# Antibody Fv changes against an anti-sigma factor antagonist

The target is an anti-sigma factor antagonist from Pseudomonadota, or possibly one domain of it: MKHETKIDGTTVIVTFSGEIDLEHSPKAREVLLDGLDKGRSMIVDMSGVNVIDSSGVASLLEAFQLARNKGMDFYIAAITDPVFRVFKLARLETVFDIVDSVADGMDKV

The starting Fv, numbered sequentially along each chain, is: VH: QVQLVQSGAEVKKPGESLKISCKGSGYNFASYNIGWVRQKPGKGLEWVGIIYVLVSFTRYSPSFQGLVTFSADKSSSTAYLQWSSLQASDTAIYYCARIGPGERSGVLEVWGQGTTVTVSS VL: QSVLTQPPSASGTPGQRVTISCSGGSSKIAGKKVNWYQQLPATAPKLLIYNNNQRPSGVSDRFSGSKSGTSASLAISGLQSVDEADYFCAASEKQIDPLLFGGGTKLTVL

Structure prediction before any mutation:
Amino acid sequence: MKHETKIDGTTVIVTFSGEIDLEHSPKAREVLLDGLDKGRSMIVDMSGVNVIDSSGVASLLEAFQLARNKGMDFYIAAITDPVFRVFKLARLETVFDIVDSVADGMDKV
Amino acid sequence: QVQLVQSGAEVKKPGESLKISCKGSGYNFASYNIGWVRQKPGKGLEWVGIIYVLVSFTRYSPSFQGLVTFSADKSSSTAYLQWSSLQASDTAIYYCARIGPGERSGVLEVWGQGTTVTVSS
Amino acid sequence: QSVLTQPPSASGTPGQRVTISCSGGSSKIAGKKVNWYQQLPATAPKLLIYNNNQRPSGVSDRFSGSKSGTSASLAISGLQSVDEADYFCAASEKQIDPLLFGGGTKLTVL
């Protein structure tokens, strides 16, 4: 799994690529939680993520909960069909605010 | 057939702990979320909160935050509601309910029969 | 607490149509989906109407729901003695948390 954090104004953009699974979810969690201290909103670019499991989803949910507790907007951008299918299996497709692209997320923050 | 079967009635004293269960059958348990609802004697329905079963993520109504804990065991198809220290004001019937998918994600589709909890000195 | 308002009781005679209202002021019903639950005496609630006006499979077409502005209604046509129960409205946004319940309406069939 690769990751990158960028700051655009007051928005933190975290980009993941590869797999967010049991092996990689601790790092994904660390990156997300660290990023939440660096801005007033977060966009998680998932365009490069082709595999996620329940541990990866739990990491996203923890970041979402913390963002909500801080009054921060939190968007998941550009999810792939495999990732969206996992979200549907977990009944989370209505919990996350999902946008088509990072640019669309930036328009909402 | 889709069913939720809850554990039997409980009589407890203030300060005691309690864990009640809600067993799902007739569907893929991990694929649906569970809501909890309280009904005090002679009163209406109150939202307690939700567990997202697949990922063990929980959210509680503000009036229950810190007072109860939800959990789920996917291998036994069972959700749990737990108190560490019961109070007399916890006396009520507690229902679990399966939450609908997609456009019905705000809907309590299937209800358990309820567990009566009585807390008295 | 922020709850939906229902009349505490309603009544009708067999064969008649009865309606039960559910209101929540401007912010508690507008833009939300309203569901209705039936609770027969000494039983668990049962889903009766979802998403304002949809009936689940197995629920009689005597039951119907509607929503207009800040108010929702449950209508029961062809009233029967077996309809004697408590009826609860509930409202939620796209996510079920928080779920708002009405105080319930006790329906008596005379």

Every structure and outcome here is a computed prediction, not a laboratory measurement.

## VH F57L

VH F57L is predicted to impair binding. In the starting design, Phe57 of CDR-H2 lies against the target's helical Leu61 and Gln65, whereas the mutant cannot be placed reliably. Leucine is also hydrophobic, so the missing ingredient is probably the ring's broad, flat surface.

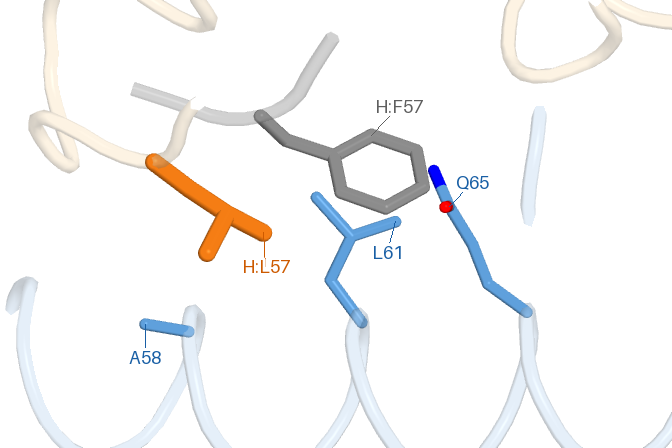
VH F57L near the target's Ala58, Leu61 and Gln65, with the old side chain gray, the new one orange and target residues blue. Dashes in these pictures mark polar contacts in a single prediction; a bond that most other predictions lack is treated as absent in the text.

## VH P101Q

VH P101Q also impairs predicted binding. Pro101 in CDR-H3 rests against Arg91 in a target loop, and with glutamine the docking becomes uncertain. Proline restricts the backbone, so it may both supply a contact and hold CDR-H3 in shape.

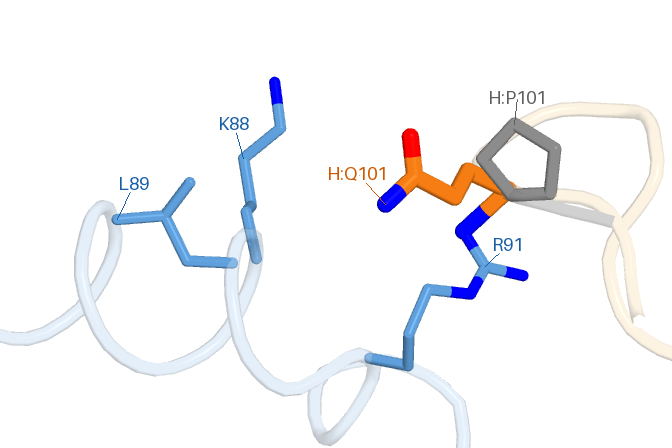
VH P101Q with the target's Lys88, Leu89 and Arg91.

## VH L54G

With VH L54G, binding is predicted to weaken. Leu54 in CDR-H2 covers the target's Leu89 and Ala90, and the glycine mutant has no dependable placement. Removing the side chain probably exposes this nonpolar patch and may loosen the loop.

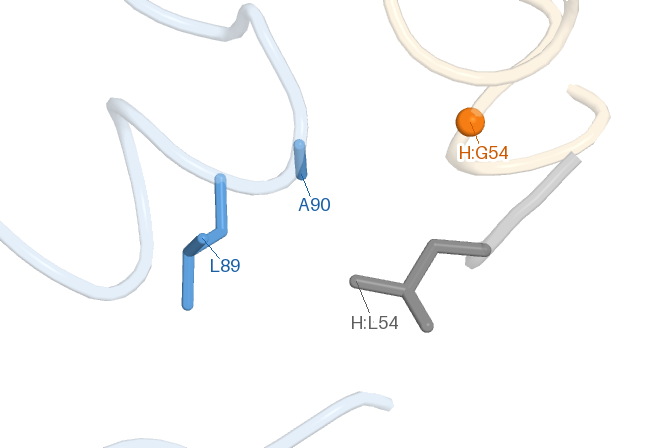
VH L54G beside the target's Leu89 and Ala90.

## VH F57L/R59K/S105Q

VH F57L/R59K/S105Q is predicted to impair binding, and its docking is uncertain. Beforehand, VH Arg59 presses against the target's like-charged Arg68, while VH Ser105 only grazes the target's Thr94. Lysine keeps the positive charge, so any repulsion would likely remain. F57L is unfavorable alone and may explain the result, leaving the other changes unjudged.

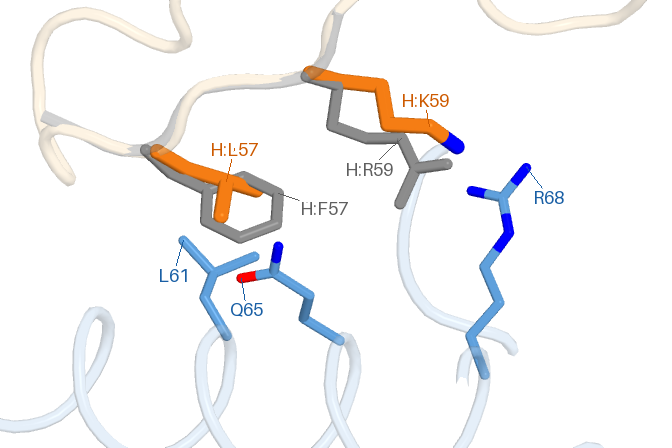
VH F57L/R59K laid onto the earlier pose, with the target's Leu61, Gln65 and Arg68.

## VH L54F

VH L54F is predicted to improve binding and becomes the best design so far. Phenylalanine keeps leucine's contacts with the target's Leu89 and Ala90 and also reaches its Ser54, suggesting that the ring fills this site more fully. Nearby, VH Tyr52 trades the target's Val95 for Leu61, and VH Phe57 picks up Glu62.

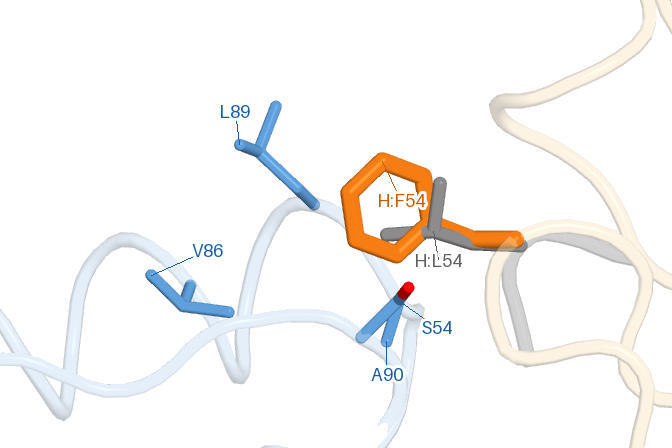
VH L54F among the target's Ser54, Val86, Leu89 and Ala90.

## VH F57W/S105K and VL Q95N

Combining VH F57W/S105K with VL Q95N greatly impairs predicted binding. Previously, VH Phe57 meets the target's Leu61 and Glu62, VH Ser105 brushes Thr94, and VL Gln95 in CDR-L3 contacts Arg68 and Val95. No reliable complex emerges for the mutant. Tryptophan may be too bulky or asparagine too short, but the changes cannot be separated.

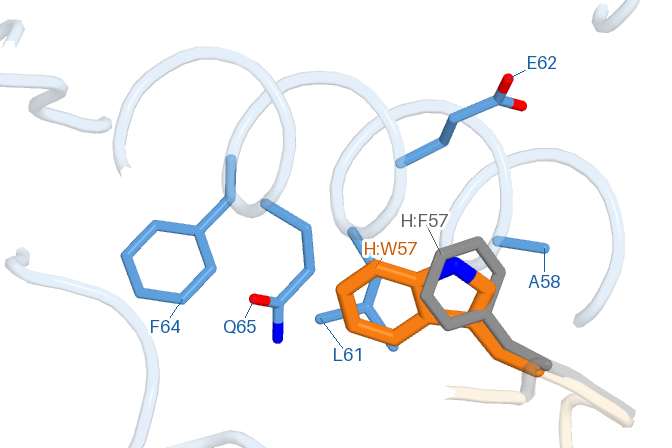
VH F57W laid onto the earlier pose, with the target's Ala58, Leu61, Glu62, Phe64 and Gln65.

## VL E93D

VL E93D is predicted to impair binding. Glu93 in CDR-L3 just reaches the target's Arg68, while aspartate makes no consistent target contact. The charge is unchanged, so the shorter reach is a plausible cause. VL Gln95 gains contact with the target's Phe64, apparently without compensating.

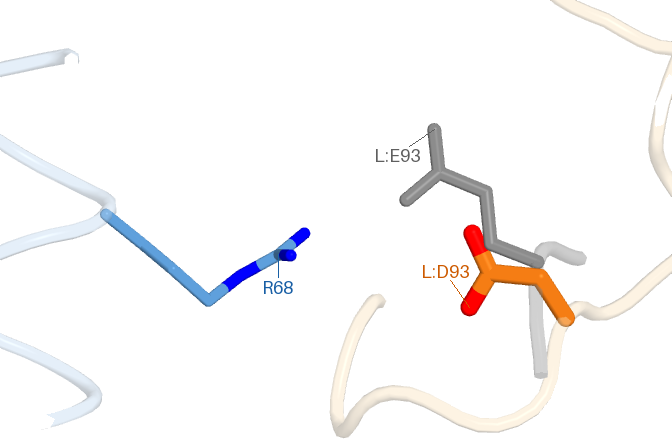
VL E93D and the target's Arg68.

## VH S31Q/N33Q/F54S

VH S31Q/N33Q/F54S improves predicted binding and is carried forward as the best design so far. In CDR-H1, Ser31's backbone hydrogen bond to the target's Arg91 gives way to a faint contact from Gln31. Gln33 settles against Arg91, where Asn33 only skimmed Ala90 and Arg91. VH Ser54 gives up the ring's contacts, apart from a light touch on the target's Ala90.

The pose shifts as well. VH Tyr52 leaves the target's Leu61 and Leu92 for Arg91 and Val95 and hydrogen-bonds to Thr94, while VH Val55 loses the target's Ser54. This mutant alone cannot show which change is responsible for the gain.

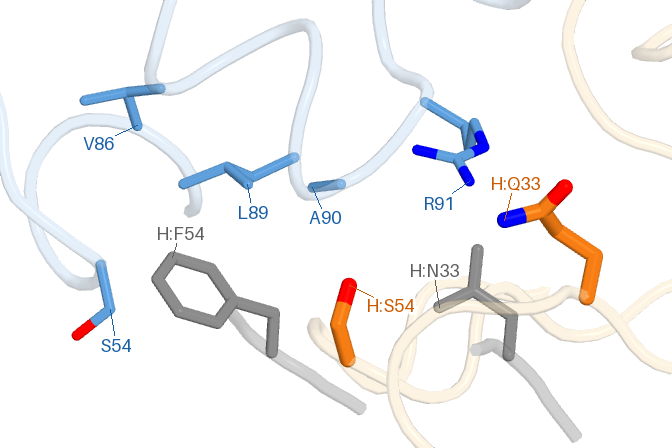
VH N33Q/F54S with the target's Ser54, Val86, Leu89, Ala90 and Arg91.

## VH Y52F/T58K/E103D

VH Y52F/T58K/E103D leaves predicted binding essentially unchanged and is not kept. Lacking the hydroxyl, Phe52 loses the hydrogen bond to the target's Thr94 and, in a shifted pose, lies against Leu61, Leu92 and Val95. VH Thr58's backbone hydrogen bond to the target's Gln65 disappears, and neither residue at VH 103 touches the target consistently. VH Gln31 and Tyr32 gain contact with Arg91 as Gln33 loses it, so gains and losses may cancel.

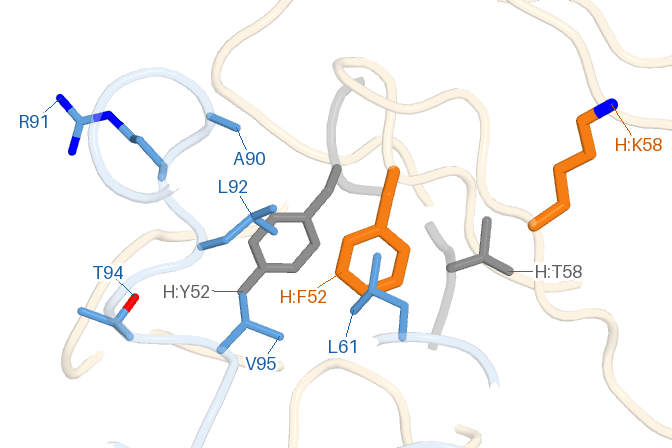
VH Y52F/T58K with the target's Leu61, Ala90, Arg91, Leu92, Thr94 and Val95.

## VH Q33N

Reverting with VH Q33N is predicted to impair binding severely. Gln33 lies against the target's Arg91, and with a side chain one methylene shorter the docking becomes unreliable. Earlier designs tolerate asparagine, so glutamine's reach seems especially important in this background, with serine at VH 54.

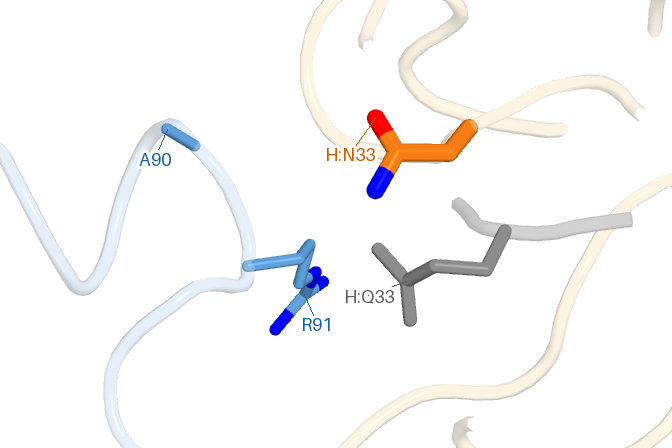
VH Q33N beside the target's Ala90 and Arg91.

## VL D97Y

For VL D97Y, the prediction is a large impairment of binding. VL Asp97 forms a salt bridge with the target's Arg68, and the mutant has no trustworthy placement. Tyrosine removes the negative charge and adds bulk, either of which could disrupt this site.

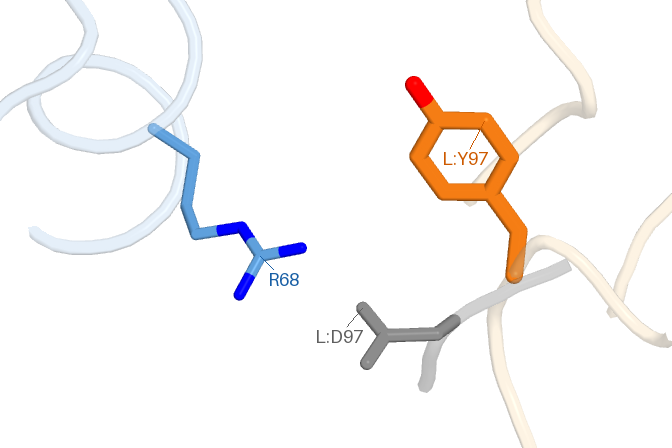
VL D97Y laid onto the earlier pose, with the target's Arg68.

## VH Q31W/Y52V and VL K94N

VH Q31W/Y52V with VL K94N sharply impairs predicted binding, leaving the docking unresolved. VH Gln31 only grazes the target's Arg91, but the other replaced residues do more. VH Tyr52 contacts Arg91 and Val95 and hydrogen-bonds to Thr94, and VL Lys94 forms a salt bridge with Asp97 on a target strand. Losing the ring or the charge could hurt, as could tryptophan's bulk.

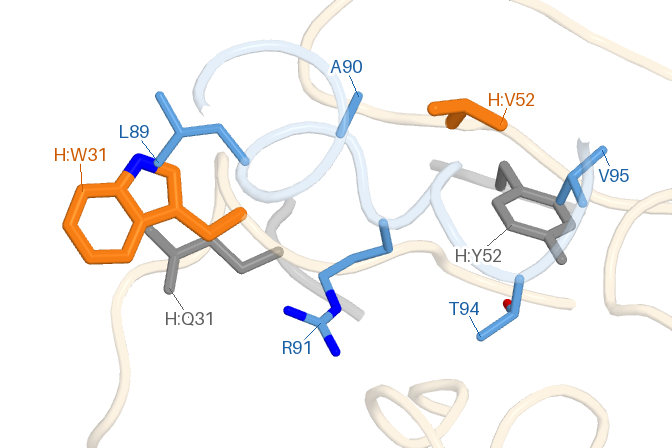
VH Q31W/Y52V with the target's Leu89, Ala90, Arg91, Thr94 and Val95.

## VH V55Y and VL K94D/I96Q

Binding is predicted to suffer greatly with VH V55Y and VL K94D/I96Q. VH Val55 sits against the target's Leu61, and VL Ile96 against Phe64 and Val95. Tyrosine may crowd the first site and glutamine makes the second polar, while VL Asp94 could repel the target's Asp97. Without a credible docking, these remain possibilities.

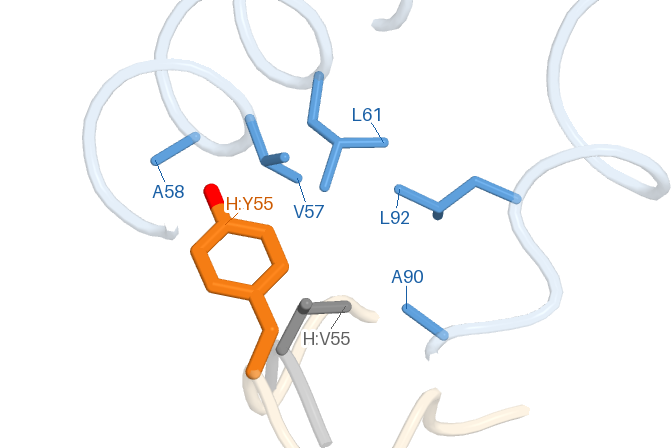
VH V55Y laid onto the earlier pose, with the target's Val57, Ala58, Leu61, Ala90 and Leu92.

## VH E103P and VL K94Y/Q95V

VH E103P plus VL K94Y/Q95V is predicted to impair binding heavily, with no dependable placement. Tyrosine cannot form VL Lys94's salt bridge to the target's Asp97, and valine's side chain cannot hydrogen-bond as VL Gln95 does with Thr94. VH Glu103 has no regular target contact, though proline could distort CDR-H3. Any of these may contribute.

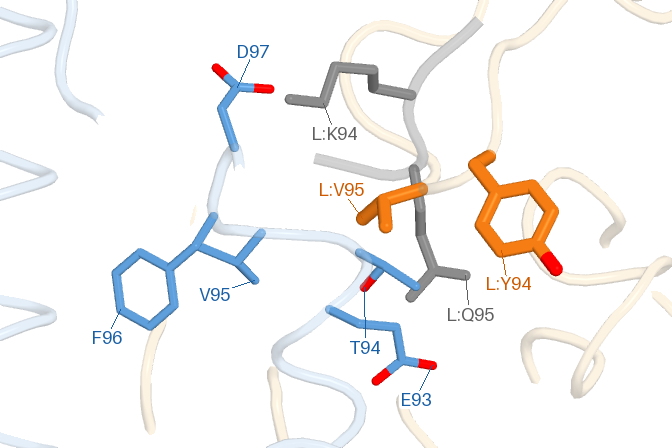
VL K94Y/Q95V laid onto the earlier pose, with the target's Glu93, Thr94, Val95, Phe96 and Asp97.

## VH S54F

VH S54F is predicted to improve binding greatly, making it the best design so far. Where serine scarcely reaches the target's Ala90, phenylalanine covers both Leu89 and Ala90. The pose shifts: VH Gln31 and Gln33 hydrogen-bond to the backbone of Leu89 and Ala90, respectively, and VH Tyr32 to Arg91. In exchange, Gln33 and Tyr52 leave Arg91, and Tyr52 loses its bond to Thr94.

The earlier gain therefore probably came despite serine. The ring and the glutamines appear to cooperate on the same stretch of target helix.

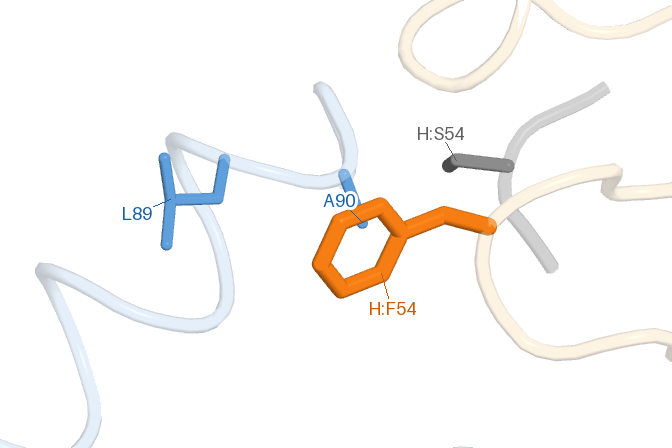
VH S54F beside the target's Leu89 and Ala90.

## VH F54P

VH F54P causes a large predicted impairment of binding. Phe54 covers the target's Leu89 and Ala90, while the proline mutant cannot be docked convincingly. Proline offers much less surface, and its backbone constraint may bend CDR-H2 unfavorably.

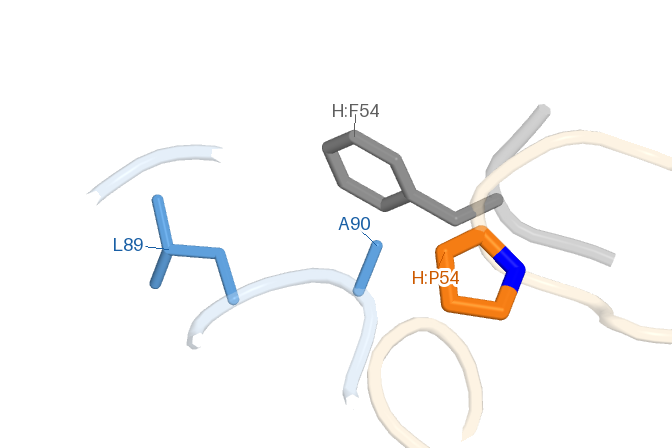
VH F54P with the target's Leu89 and Ala90.

## The final design

The best design overall carries VH S31Q/N33Q/L54F, with VL unchanged. It is predicted to bind far better than the start, with a confidently modelled interface.

Its sequence is: VH: QVQLVQSGAEVKKPGESLKISCKGSGYNFAQYQIGWVRQKPGKGLEWVGIIYVFVSFTRYSPSFQGLVTFSADKSSSTAYLQWSSLQASDTAIYYCARIGPGERSGVLEVWGQGTTVTVSS VL: QSVLTQPPSASGTPGQRVTISCSGGSSKIAGKKVNWYQQLPATAPKLLIYNNNQRPSGVSDRFSGSKSGTSASLAISGLQSVDEADYFCAASEKQIDPLLFGGGTKLTVL

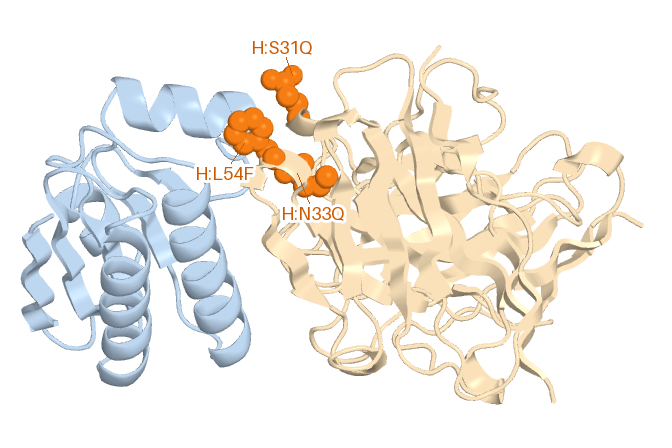
The whole final complex, with the target pale blue, the binder pale orange and side chains that differ from the start as orange spheres.

## What this target wants from a binder

The predictions favor hydrophobic CDR-H2 side chains against the target's helices. Phenylalanine is the best residue tried at VH 54, over Leu89 and Ala90, and outperforms leucine at VH 57, along Ala58, Leu61, Glu62 and Gln65. VH Tyr52 covers Leu61 and Leu92, though phenylalanine appears tolerated in one combination. VH Val55 adds nonpolar contact at the target's Ser54 and Val57, and VL Ile96 at Phe64 and Gln65.

Around this core, they favor polar side chains with enough reach. VH Gln31 and Gln33 hydrogen-bond to the target's backbone at Leu89 and Ala90, though Gln31 is never tested alone. VH Tyr32 bonds to Arg91, VH Arg59 to Gln65 and Asn69, and the backbone of VH Gly102 to Thr94.

In CDR-L3, they favor complementary charges: VL Glu93 and Asp97 for the target's Arg68, and VL Lys94 for the target's Asp97. Every mutant replacing Lys94 fares far worse, but each carries other changes too.

The predictions argue against glycine or proline at VH 54, shortening VH Gln33 or VL Glu93, replacing VH Pro101 with glutamine, and trading the charge of VL Asp97 for an aromatic ring.